Scientist: The target is an HTH marR-type domain-containing protein from the Patescibacteria group: MAKNKNQKYLSDSRINSHFLEEEKRRTLIESAASSLRLAGIKITDKEVKQIVEQTIKKRSLKNNIKKILSSKQLAVLEYLEKVDEATPGEISKKTKVVRPTVNQALDKLLRLKVIERIGLGRGTRYKIL

The starting design is a 92-residue minibinder: MSENEVLKKAFEPVLEAVKAFIGSLKRALAKYPGNKALKRIVEEKMRAKRKAIRIAEKGLYAEALAEIAKGMPHFRRYIRLQYEYAKQLARQ

Predicted structure:
């Protein structure tokens, strides 16, 4: 009996995923507006909403990319999210992923445009875009 | 479904919303890079998020949600709604 509930939610079952998504956006906008104005930034509600919507979009794209990564590739990406920048050797040591696999993961992440390369030659480092 | 599993189901989307909130503040900070008050606020919210994650890693989801509500008071209604939704799903 729950098959078609997305369109048939009864009044006593008003909470659904669509309602929660709307409440998420409202919470983000209110929270961000409060924080920005506390910081002394004069900003309109429209501008706050735009910042929030752009953030949600970027996060959605990033989450979709994570779904197509192997566990080792994901470990590399998640380590880079924790640090400012890292060399392949630092990544290999901290993630316990062997160096050739780290290099393959970095190449894939570069092609997916979720990280950038910094520096040249043996000083090459990587960071989250 | 146990109460702890209900709380876990509520915690996961709340944490995602906290990450999006902090991401929004960081996006704003990029537009106002000299604003030390905003930088301080971002750091405070990041600390609250990290603390909630550490608590949740111990399986203490009610306490983790309380920590979020403490550091981000505007999230209190959203936390309650996510908890009620998780309970609603558990009763199917």
């Amino acid at each position: 009996m729950a098959k078609n509930k997305n369109q048939k939610y009864l009044s006593d079952s008003r909470i659904n995923s669509h309602f929660l998504e709307e409440e998420k956006r409202r919470t983000l906008i209110e929270s961000a507006a409060s924080s920005l104005r506390l910081a002394g930034i004069k900003i309109t509600d429209k501008e706050v909403k735009q910042i929030v919507e752009q953030t949600i979009k970027k996060r959605s794209l990033k989450n979709n990319i994570k779904k197509i990564l192997s566990s080792k590739q994901l470990a590399v990406l998640e380590y880079l999210e924790k640090v400012d920048e890292a060399t392949p050797g630092e990544i290999s040591k901290k993630t316990k992923v062997v160096r050739p696999t780290v290099n393959q993961a970095l190449d894939k992440l570069l092609r997916l445009k979720v990280i950038e390369r910094i520096g040249l030659g043996r000083g090459t480092r990587y960071k989250i875009l | 479904m146990s109460e702890n599993e209900v709380l876990k189901k509520a915690f996961e989307p709340v944490l995602e919303a906290v990450k999006a909130f902090i991401g929004s503040l960081k996006r704003a900070l990029a537009k106002y890079p000299g604003n030390k008050a905003l930088k301080r606020i971002v750091e405070e919210k990041m600390r609250a998020k990290r603390k909630a994650i550490r608590i949740a890693e111990k399986g203490l989801y009610a306490e983790a949600l309380a920590e979020i509500a403490k550091g981000m008071p505007h999230f209190r209604r959203y936390i309650r709604l996510q908890y009620e939704y998780a309970k609603q799903l558990a009763r199917q």

How does it sit?

Colleague: All structures and outcomes here are computed predictions, untested by experiment. The binder's first helix lies against target L28, A32, L36, T55 and R59. The following loop and second helix cover target A39 and I41, while the fourth helix follows the target from I15 to S34. This design is our first reference.

Scientist: In the first helix, binder R27 touches target I51 and Q54, hydrogen-bonds to T55 and sits near K58. What does R27K do?

Colleague: Predicted affinity is about unchanged, so the reference stays. Lysine still meets target I51 and Q54, but loses both the hydrogen bond and the close approach to positive K58, effects that may offset each other.

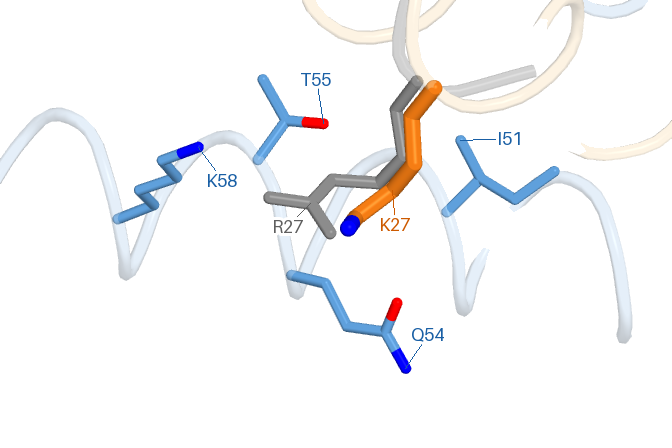
Binder R27K, with the old side chain gray, the new one orange, and target I51, Q54, T55 and K58 blue. The close-ups each come from a single predicted structure, whose polar contacts are dashed; the discussion ignores those that don't recur across predictions.

Scientist: Binder A20, on the same helix, rests against target L28. And A20G?

Colleague: The calculation has no clear preference. Glycine only grazes target L28, T55 and R59, suggesting that the methyl group contributes little.

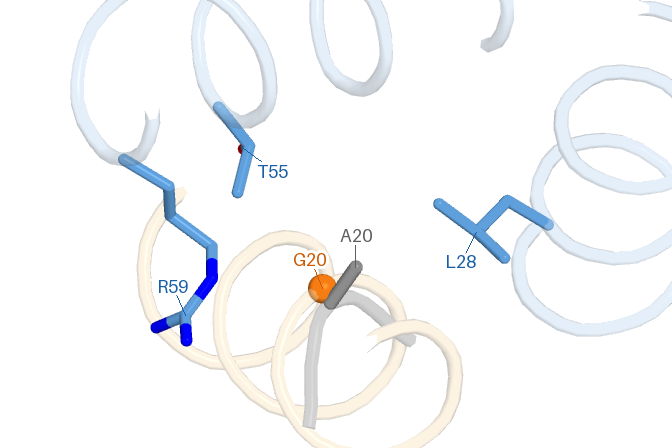
Binder A20G with target L28, T55 and R59.

Scientist: Next door, binder K19 lies against target R59. What about K19F?

Colleague: That is a predicted gain, and this mutant becomes the reference. Phenylalanine contacts target R59 and E81. On the second helix, binder M46 now meets target D84, and binder K49 forms a salt bridge with D84 and a hydrogen bond to the E81 backbone. Replacing a positive charge beside arginine with a ring that can lie against it plausibly helps this region close up.

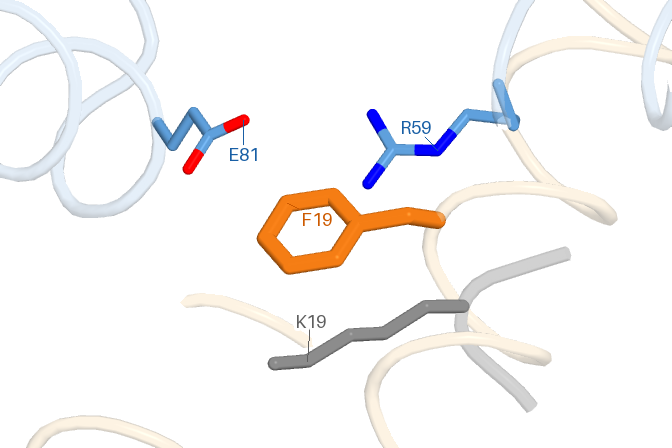
Binder K19F with target R59 and E81.

Scientist: Binder E16, in the first helix, pairs with target R59 and hydrogen-bonds to N63. Binder H74, in the fourth, touches target S31 and S34. How does E16I/H74L fare?

Colleague: It is predicted to bind worse and is dropped. Isoleucine only brushes target K24 and R59, leucine shifts to target E30, and second-helix contacts with target K82 and V83 disappear. Losing the glutamate's polar bonds is a likely cost, but neither swap is isolated.

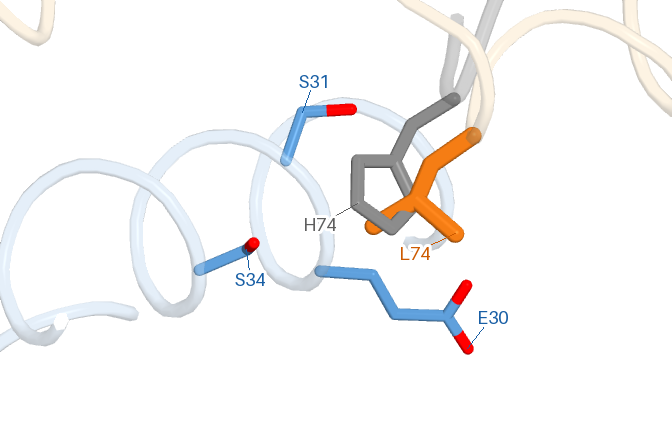
Binder H74L with target E30, S31 and S34.

Scientist: E16R/R27Y replaces that same glutamate, plus the arginine touching target I51, Q54 and T55. What happens?

Colleague: Predicted affinity decreases sharply. Binder R16 hardly reaches target R59, the tyrosine keeps only target I51, and binder M46 and K49 lose their hold around target E81 and D84. Turning a salt bridge into a meeting of positive charges could explain it, though the tyrosine may share the blame.

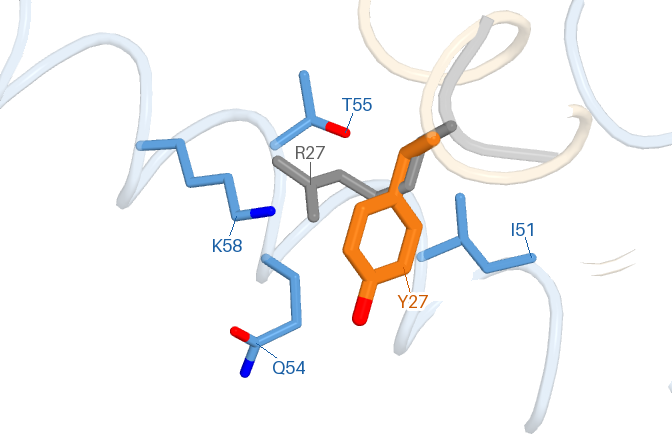
Binder R27Y with target I51, Q54, T55 and K58.

Scientist: What if that arginine, still bonded to target T55, gets the R27K swap with K19F present?

Colleague: Again the prediction hardly moves. Lysine retains target I51 and Q54 without bonding to T55, so that bond appears dispensable.

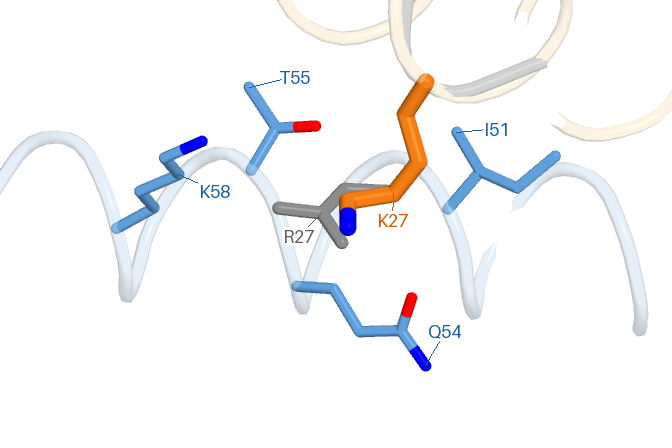
Binder R27K with target I51, Q54, T55 and K58.

Scientist: First-helix F21 of the binder touches target S31 and A32, and its fourth-helix Y78 lies along target E23, K24 and T27. What about F21T/Y78W?

Colleague: The mutant is predicted to bind about as well as the reference, which stays. Threonine hydrogen-bonds to target S31, and tryptophan adds target L20 to the tyrosine's contacts. Both swaps may be harmless, or their effects may cancel.

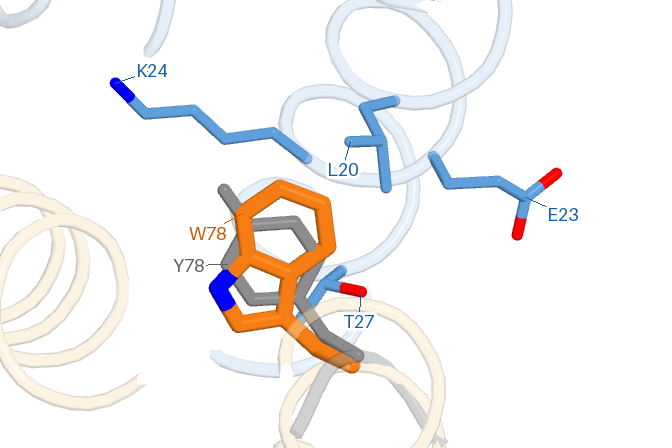
Binder Y78W with target L20, E23, K24 and T27.

Scientist: In the loop, binder N35 hydrogen-bonds to the backbone of target A39. How does N35V compare?

Colleague: It comes out level in the calculation. Valine cannot make that side-chain bond but leans on target I41, perhaps an even trade of polar for nonpolar contact.

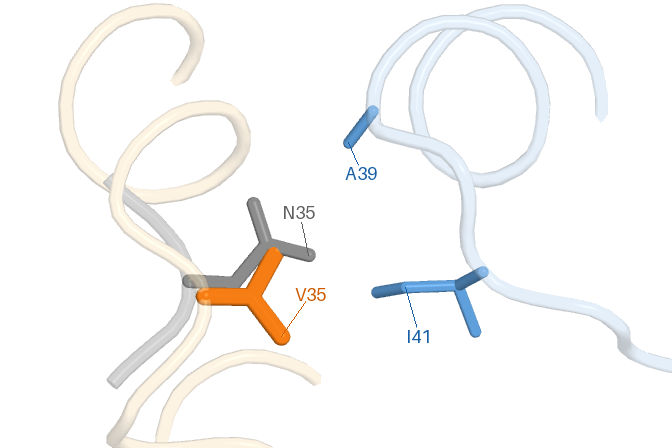
Binder N35V with target A39 and I41.

Scientist: Binder L38, in the second helix, meets target L36 and I41, while binder R77, in the fourth, forms a salt bridge with target E23. And L38S/R77K?

Colleague: There is no appreciable predicted change. Serine only skims target A39 and I41, and lysine preserves the bridge, although near positive target R26. The contacts don't explain why losing the leucine is tolerated.

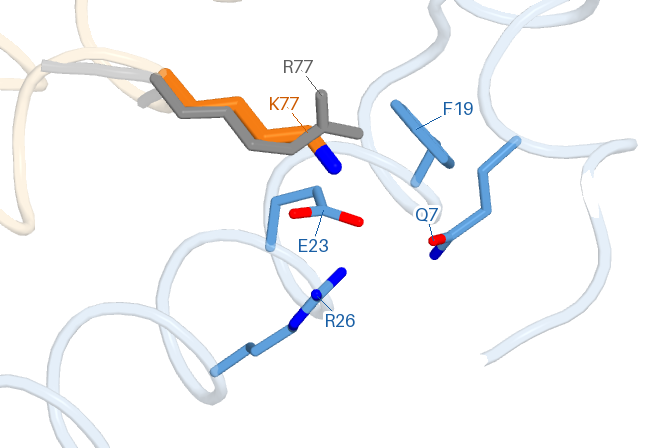
Binder R77K with target Q7, F19, E23 and R26.

Scientist: Binder K31, late in the first helix, just brushes target I51. What does K31R bring?

Colleague: Predicted affinity holds steady. Arginine settles against target I51 and hydrogen-bonds to Q54, but such a bond may do little more than replace one with water.

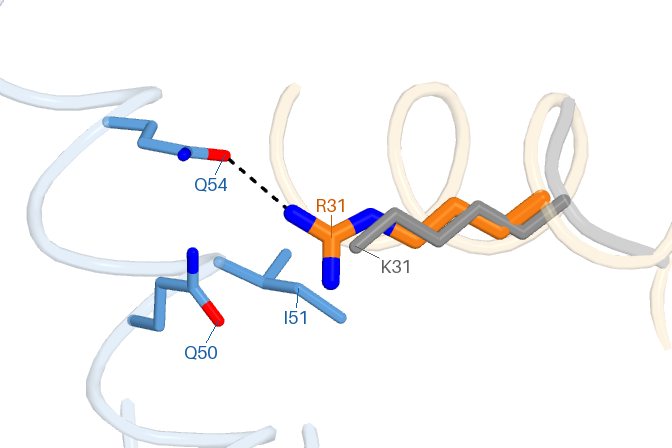
Binder K31R with target Q50, I51 and Q54.

Scientist: On the fourth helix, binder Y85 covers target I15, N16 and L20. What about Y85M?

Colleague: The swap is neither favored nor disfavored by the calculation. Methionine retains only target L20, so that nonpolar contact may be all this position needs.

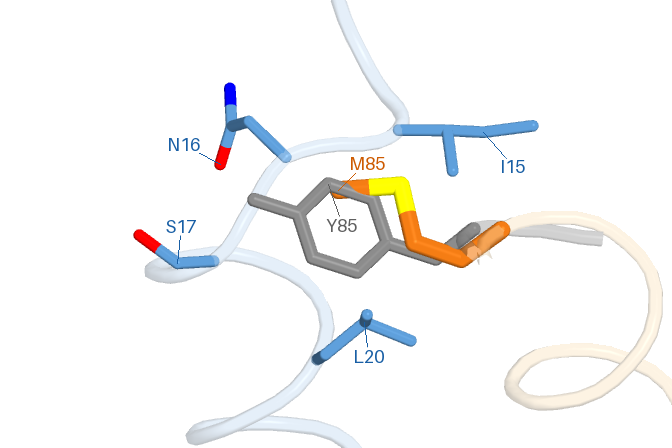
Binder Y85M with target I15, N16, S17 and L20.

Scientist: Back at binder A20, against target L28, how does A20K do?

Colleague: It gives a large predicted loss. Lysine contacts target L28 and R59 but brings its charge near target K24, and binder M46 and K49 let go of the target's E81 and D84 region. Since glycine is tolerated, the likely trouble is added length and positive charge between basic residues.

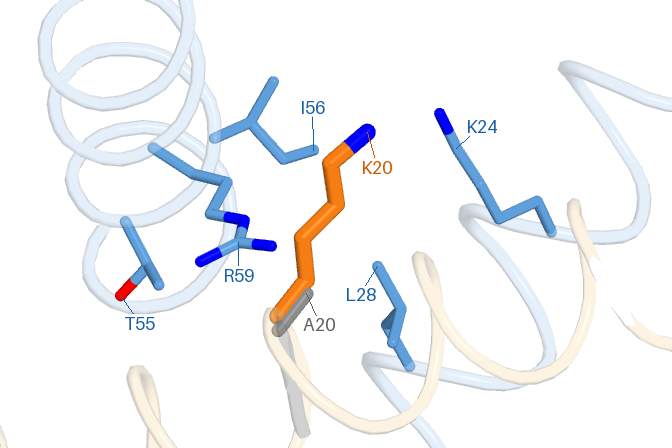
Binder A20K with target K24, L28, T55, I56 and R59.

Scientist: And F21W, where the binder's phenylalanine sits over target S31 and A32?

Colleague: Predicted binding is much the same. The larger ring also reaches target L28, with no evident benefit. Together with the threonine mutant, this suggests a permissive position.

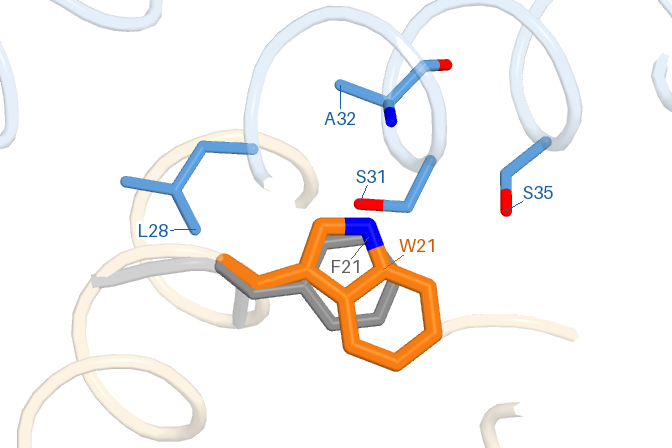
Binder F21W with target L28, S31, A32 and S35.

Scientist: R77E reverses the binder charge paired with target E23. What follows?

Colleague: Predicted affinity stays about where it is. Glutamate makes no lasting target contact, so this salt bridge seems to add little. The reference still carries only K19F.

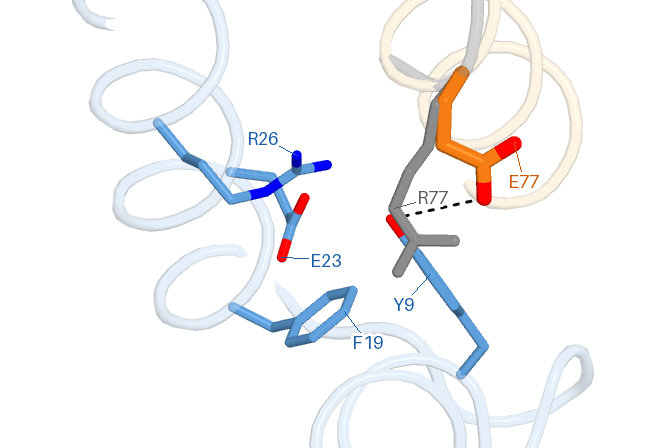
Binder R77E with target Y9, F19, E23 and R26.

Scientist: Binder A28, in the first helix, touches target L36. Binder R50, in the second, lies against target V83 and forms a salt bridge with D84. What does A28V/R50E do?

Colleague: The calculation disfavors it. Valine adds target I51, but glutamate disengages, binder F19 loses target E81, and binder R27 loses target Q54 and T55. Repulsion from target D84 or crowding by valine could be responsible; the pair doesn't separate them.

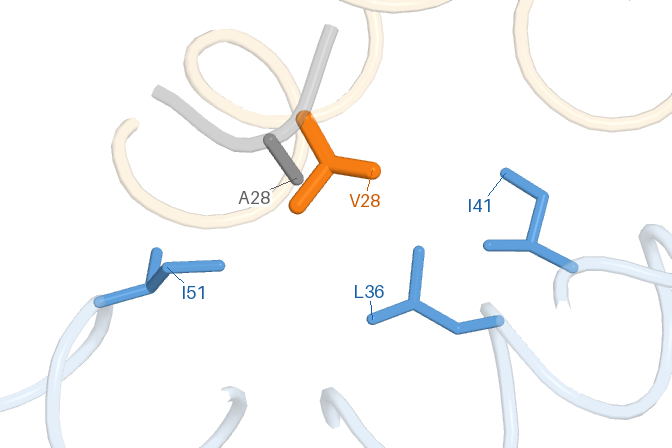
Binder A28V with target L36, I41 and I51.

Scientist: Binder M46 touches target D84, while binder G71, in the third helix, has no stable target contact. How about M46K/G71N?

Colleague: Predicted affinity increases, and both swaps join the reference. Lysine stays against target D84, and asparagine remains off the interface. Binder K26 and K49 gain hydrogen bonds to the backbones of target I128 and K82, respectively, and binder R50 also meets K82. A positive charge may suit this acidic neighborhood, but binder K46 shows no salt bridge, and an indirect effect of G71N is possible.

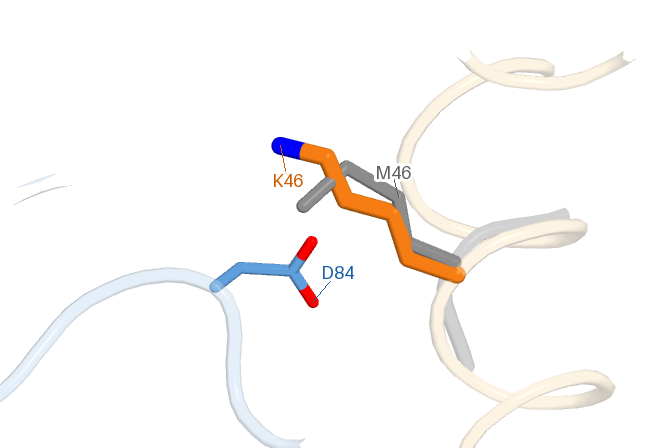
Binder M46K with target D84.

Scientist: Which design comes out best overall?

Colleague: K19F/M46K/G71N, which has a confidently modelled interface and is predicted to bind far better than the start: MSENEVLKKAFEPVLEAVFAFIGSLKRALAKYPGNKALKRIVEEKKRAKRKAIRIAEKGLYAEALAEIAKNMPHFRRYIRLQYEYAKQLARQ

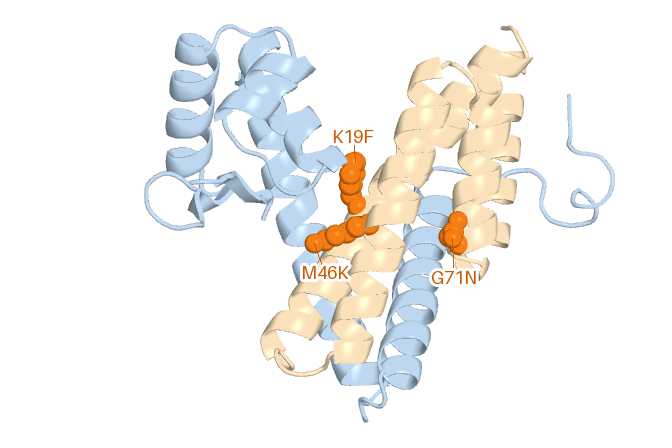
The whole final complex, with the target pale blue, the binder pale orange, and the K19F, M46K and G71N side chains as orange spheres.

Scientist: So what does this target want from a binder?

Colleague: The predictions favor an aromatic ring at binder position 19, against target R59 and E81, and a small residue at binder position 20. They also appear to favor acidic binder E16 facing target R59, and basic binder K46, K49 and R50 around target D84, although that evidence comes from combined swaps and contacts. Both gains add contacts around target E81 to D84, and every loss removes some there.

Binder L25, A28, A37 and I41 supply nonpolar contact along target A32 to A39, and binder F75, Y78 and L81 cover target F19 to T27, though none is tested alone. Binder positions 21, 31, 35, 77 and 85 accept the alternatives tried, and 27 accepts lysine, all without predicted benefit, so an extra contact is no guarantee of improvement. The predictions argue against lysine at binder position 20 and, less conclusively, against removing the negative charge at 16 or reversing the positive one at 50.